Minibinder variants against an Enterobacteriaceae DUF3168 domain-containing protein

A methionine on a helix of the target, a DUF3168 domain-containing protein from Enterobacteriaceae, lay where both helices of a 91-residue minibinder reached it. Around it, the site mixed charged, polar and hydrophobic side chains and extended onto nearby strands and loops. All structures and binding changes described here were computed, and none was measured in the lab.

Target sequence: MTPPMADRVRSMLVSAGLTTAFTCQSFFWDDSGNKSEAFMVFKPAGGGILRQDEGGTYMVQLDVISAINEDRKANTAAMSIIDYVQANPIADPCIGYIESYGMPQPMLTAEGRAVFSLRFRCVYGE

Starting binder: SELERLRAIEAKYQQQIADVKAAHAKASARAFQLEQAIANNSSGKEKARLQKELDAVLAVWWKDNGYYFRKQQDLQRTKRAIREEEKRLAQ

Each mutant was made from the incumbent, the best design up to that point. The first, p.Asn65His/p.Gln73Met, changed the binder's second helix, where Asn65 hydrogen-bonded to target Asn75 and Gln73 lay against target Gly102. Its predicted affinity was lower than that of the starting design, which was retained. His65 kept the hydrogen bond and reached target Phe116, while Met73 spread over the target loop from Tyr101 to Met103. The added contacts did not explain the loss, and neither replacement could be blamed alone.

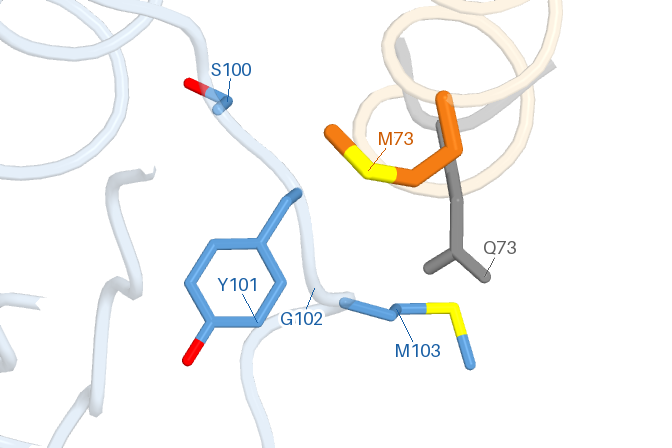
The p.Gln73Met replacement, old side chain gray and new one orange, with target Ser100, Tyr101, Gly102 and Met103 in blue. These views use one predicted model apiece and draw its polar contacts as dashes; only those that persist from model to model count as bonds in the text.

On the binder's first helix, p.Ser28Asp replaced a serine that only grazed target Arg72. With this replacement, modelled affinity climbed, and the mutant became the incumbent. Asp28 formed a salt bridge with Arg72, as binder Glu35 already did, so the gain probably came from more negative charge around the arginine.

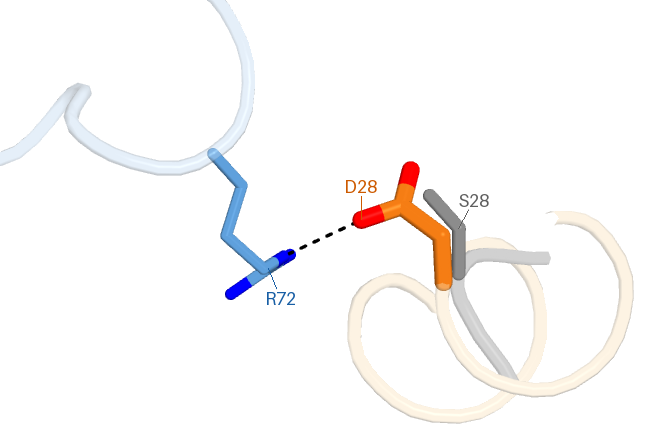
The p.Ser28Asp replacement beside target Arg72.

The p.Asn65Thr mutant altered only the asparagine bonded to target Asn75. Afterwards the binder was predicted to hold the target more tightly than the incumbent did, and Thr65 was carried forward. The threonine scarcely reached Asn75 in this model, so direct contact offered no explanation. A more compact side chain may have let its neighbours seat better.

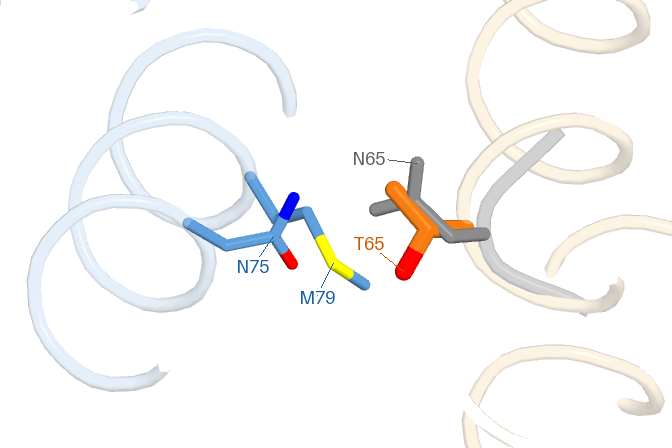
The p.Asn65Thr replacement with target Asn75 and Met79.

In p.Tyr68Trp, the outgoing tyrosine on the second helix both rested on and hydrogen-bonded to target Met79 and Asp83. The mutant was expected to bind far less avidly than the incumbent. Trp68 lay against target Met79, Ile82 and Asp83 but made no hydrogen bonds to them, suggesting that a larger ring could not make up for the missing hydroxyl.

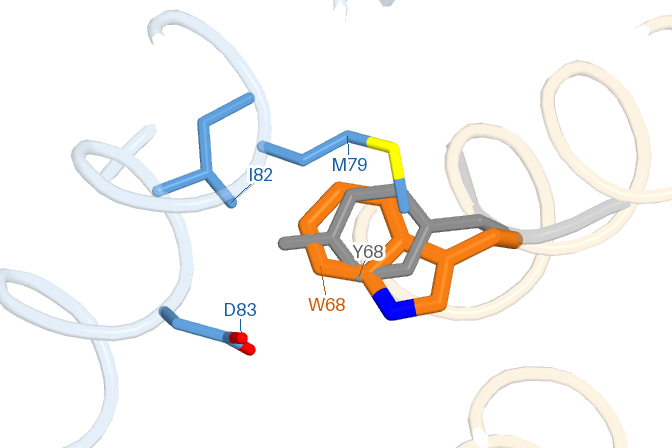
The p.Tyr68Trp replacement with target Met79, Ile82 and Asp83.

The pair p.Glu35His/p.Arg70Pro replaced a glutamate salt-bridged to target Arg72 and an arginine lying on target Met103. Computed affinity was far below the incumbent's, and no reliable bound arrangement emerged. Proline may have disrupted the second helix, and histidine removed a complementary charge, but the two effects could not be separated.

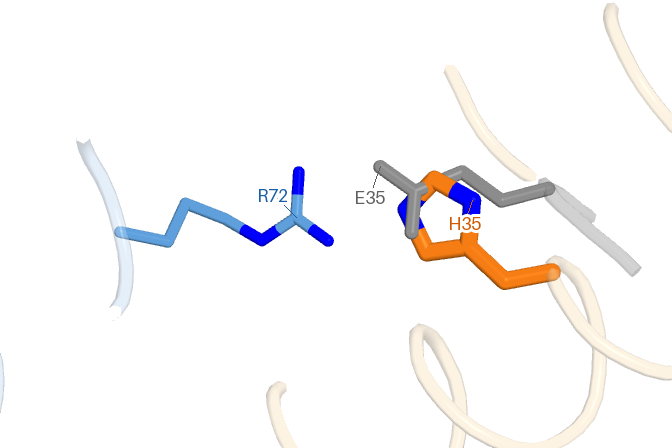
The p.Glu35His replacement and target Arg72.

With p.Tyr68Asn, a small amide took the place of the ring bonded to target Met79 and Asp83. Predicted affinity fell steeply, and the binder could not be placed with confidence. Although polar, asparagine was probably too short to reproduce either the tyrosine's hydrogen bonds or its packing.

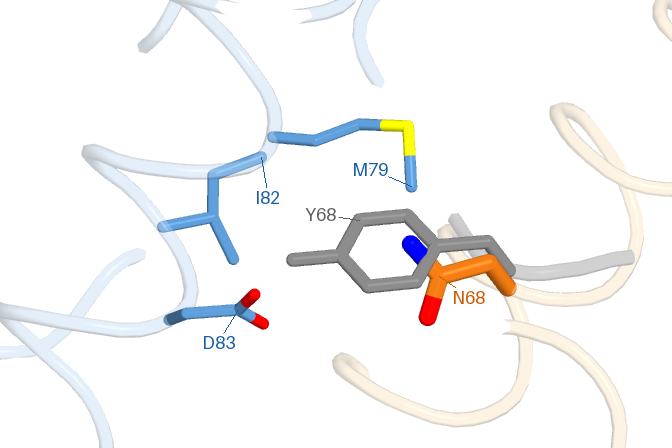
The p.Tyr68Asn replacement with target Met79, Ile82 and Asp83.

One position along, p.Phe69Leu changed a ring that in the incumbent spanned Met79 and Ile82 on the target's helix and Met103 and Pro104 on its loop. The modelled binder then held on more loosely. Leu69 touched only Pro104, apparently lacking the reach to cover both sides of this hydrophobic patch.

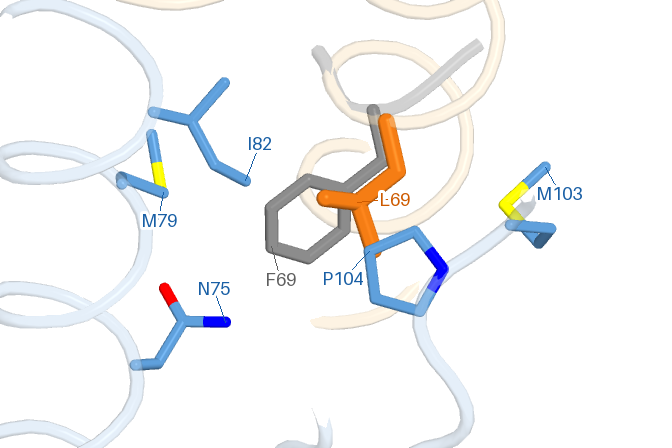
The p.Phe69Leu replacement among target Met79, Ile82, Met103 and Pro104.

The p.Gln72Val replacement removed a glutamine that leaned on target Ile82 and hydrogen-bonded to target Asp83 and Gln86. This mutant was expected to bind less avidly than the incumbent. Val72 touched Ile82 and Gln86 without those hydrogen bonds, and binder Tyr68 stopped packing against Asp83. Loss of the amide's polar links was the likely cause.

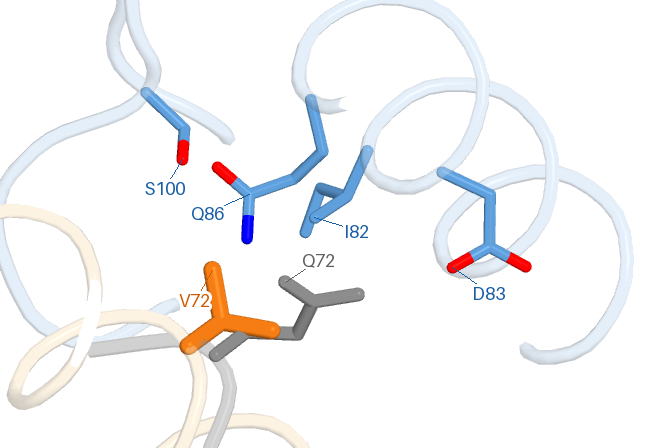
The p.Gln72Val replacement with target Ile82, Asp83 and Gln86.

Back on the first helix, p.Phe32Gly took away a ring in marginal contact with target Arg72. Predicted affinity seemed about the same, and the incumbent stayed. Gly32 was also barely in contact, which implied that the ring had contributed little.

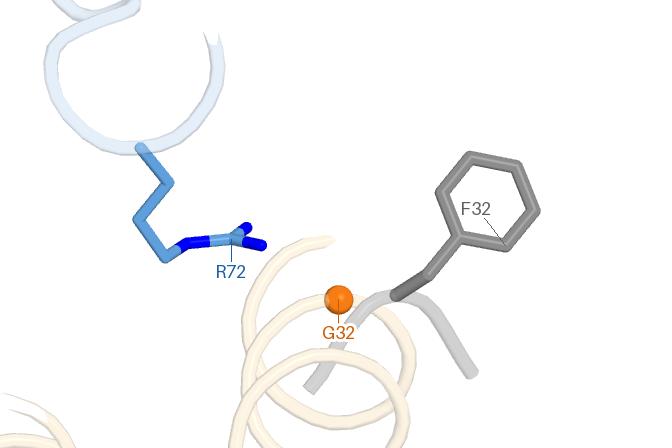
The p.Phe32Gly replacement near target Arg72.

In p.Phe69Ala, a methyl group replaced the ring spanning target Met79, Ile82, Met103 and Pro104. Here computed affinity dropped below the incumbent's. Ala69 kept only the Met103 contact, and although binder Tyr68 now touched that methionine too, the patch was presumably left underfilled.

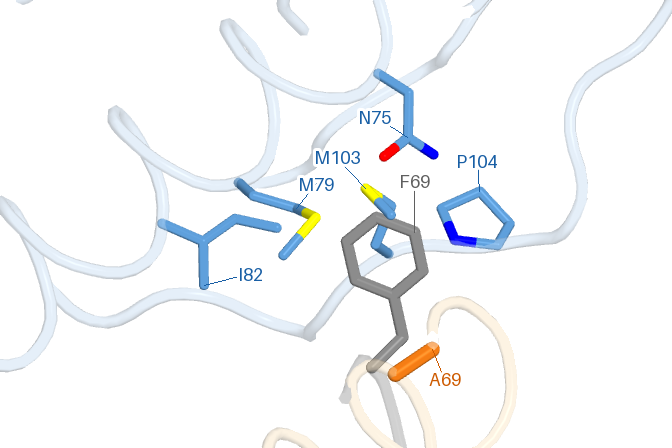
The p.Phe69Ala replacement among target Met79, Ile82, Met103 and Pro104.

The p.Phe69Ile mutant exchanged the same ring between the target's helix and loop for a branched side chain. The binder was predicted to grip far more loosely than the incumbent. Ile69 likewise touched only target Met103, so hydrophobicity alone appeared insufficient. The contacts did not show why it fared worse than alanine, though branching close to the backbone may have fitted poorly.

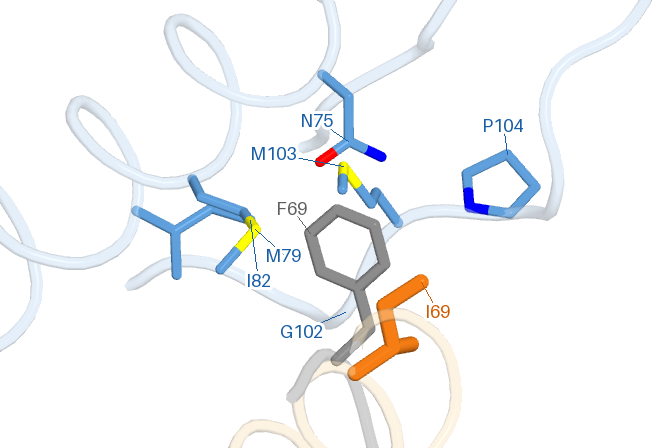
The p.Phe69Ile replacement with target Met79, Ile82, Gly102, Met103 and Pro104.

Farther along the second helix, p.Gln76Ala shortened a glutamine that lay against target Glu99 and hydrogen-bonded to it. The mutant was expected to bind more avidly, and it became the incumbent. Ala76 merely brushed target Gln86, Glu99 and Ser100, but binder Arg83 and Lys87 gained salt bridges to target Glu126. Less bulk may have allowed this end of the helix to settle against the target.

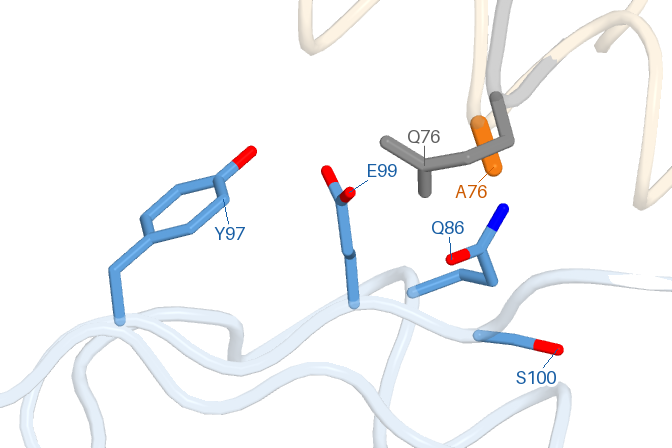
The p.Gln76Ala replacement with target Gln86, Tyr97, Glu99 and Ser100.

Next, p.Ala76His put a ring where that alanine skimmed target Gln86, Glu99 and Ser100. Compared with the incumbent's, its modelled affinity was much lower. His76 pressed against target Glu99 and Tyr101. Together with the glutamine result, this suggested that small size mattered more here than added contact.

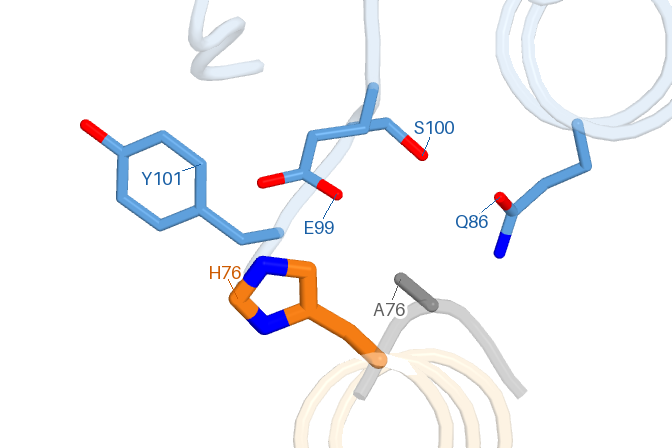
The p.Ala76His replacement with target Gln86, Glu99, Ser100 and Tyr101.

The pair p.Lys79Gly/p.Arg80Ser replaced a lysine at the fringe of target Gln86 and Tyr97, and an arginine salt-bridged to target Glu99 near the like charge of target Arg121. With both made, predicted affinity declined. Gly79 just reached Tyr97, and Ser80 hydrogen-bonded to Glu99. Losing the salt bridge, loosening the helix with glycine, or both may have outweighed any relief from repulsion.

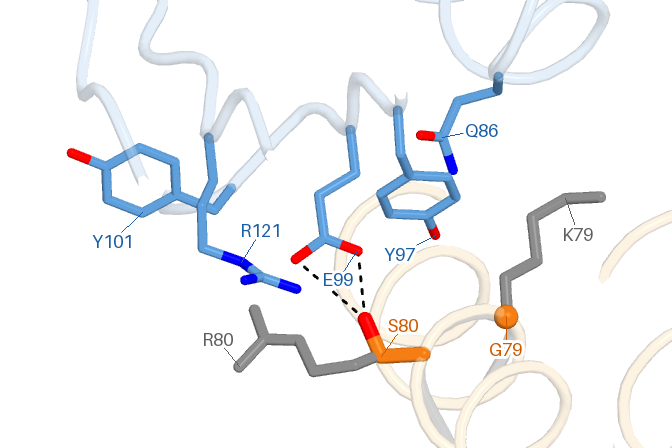
The p.Lys79Gly/p.Arg80Ser replacements with target Gln86, Tyr97, Glu99 and Arg121.

The single replacement p.Arg80Lys exchanged the arginine paired with target Glu99 for another positive residue. In the prediction, the binder held on far more loosely than the incumbent. Lys80 lost the salt bridge yet remained near target Arg121, so it probably paid for the repulsion without the attraction that arginine's longer, forked side chain had supplied.

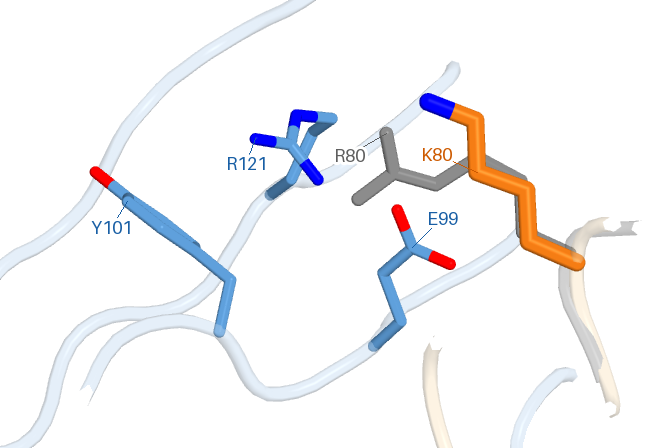
The p.Arg80Lys replacement with target Glu99, Tyr101 and Arg121.

In p.Phe32Ser/p.Trp61Tyr, the outgoing phenylalanine hardly met target Arg72, while the tryptophan lay over target Arg72 and Asn75. The mutant was expected to bind more avidly than the incumbent, and both replacements were kept. Ser32 hydrogen-bonded to Arg72. Tyr61 still rested on that arginine and bonded to its backbone and to Asn75, which also gained a hydrogen bond from binder His24. The richer polar network plausibly explained the gain, though neither replacement was tested alone.

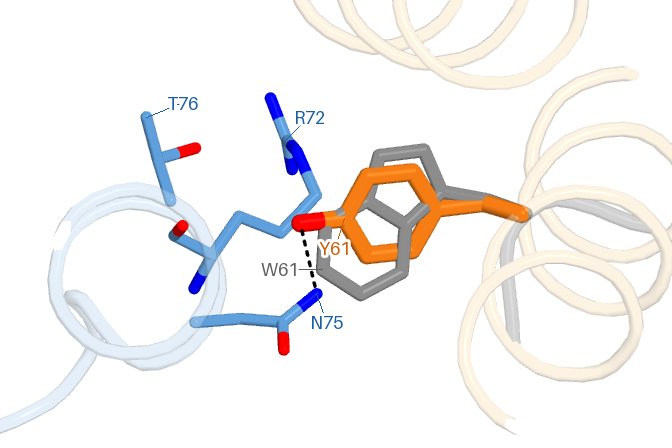
The p.Trp61Tyr replacement with target Arg72, Asn75 and Thr76.

The p.Tyr68Lys mutant placed a positive charge where tyrosine packed against and bonded to target Met79 and Asp83. Its computed affinity was far lower than the incumbent's. Lys68 formed a salt bridge with Asp83, but the binder shifted, and its His24 and Ser32 lost their hydrogen bonds to the target. As with tryptophan and asparagine, the likely shortfall was the lack of a ring and hydroxyl together.

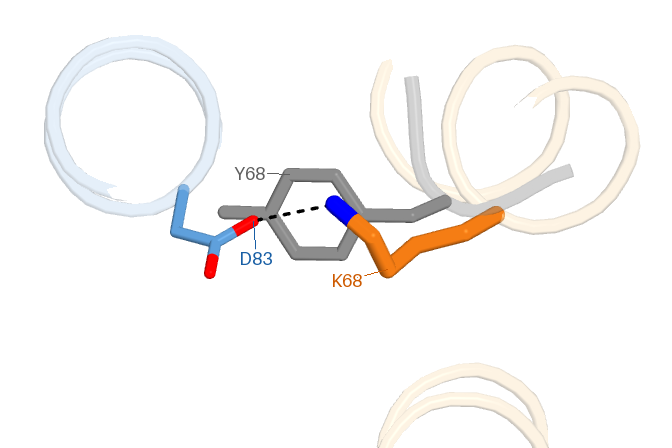
The p.Tyr68Lys replacement beside target Asp83, with the old binder laid onto the new pose.

The best design overall was p.Ser28Asp/p.Phe32Ser/p.Trp61Tyr/p.Asn65Thr/p.Gln76Ala. It was predicted to bind far better than the starting design, with a confidently modelled interface.

Final binder: SELERLRAIEAKYQQQIADVKAAHAKADARASQLEQAIANNSSGKEKARLQKELDAVLAVYWKDTGYYFRKQQDLARTKRAIREEEKRLAQ

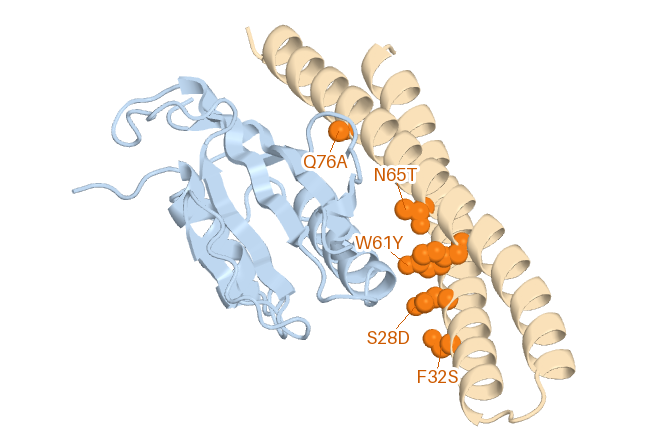
The final complex, with the target pale blue, the binder pale orange and side chains that differ from the start as orange spheres.

The predictions favored a binder with two particular aromatics at its centre: Tyr68, offering a ring and hydroxyl to target Met79 and Asp83, and Phe69, spanning the hydrophobic patch between the target's helix and loop. Beside them, binder Gln72 supplied an amide for target Asp83 and Gln86. Target Arg72 and Asn75 were best met by acidic and hydrogen-bonding groups, namely the binder's Asp28 and Glu35, the Ser32 and Tyr61 pair, and a compact Thr65, which bonded to Asn75 in the final model. At the other end, the favored binder had a small residue at 76, arginine at 80 for target Glu99, and Lys87 within reach of target Glu126.

The models argued against swapping either central aromatic, removing the amide at binder position 72, adding bulk at 76 or treating lysine as equivalent to arginine at 80. Proline and glycine in the second helix also looked unfavorable, although each was tried only alongside another replacement.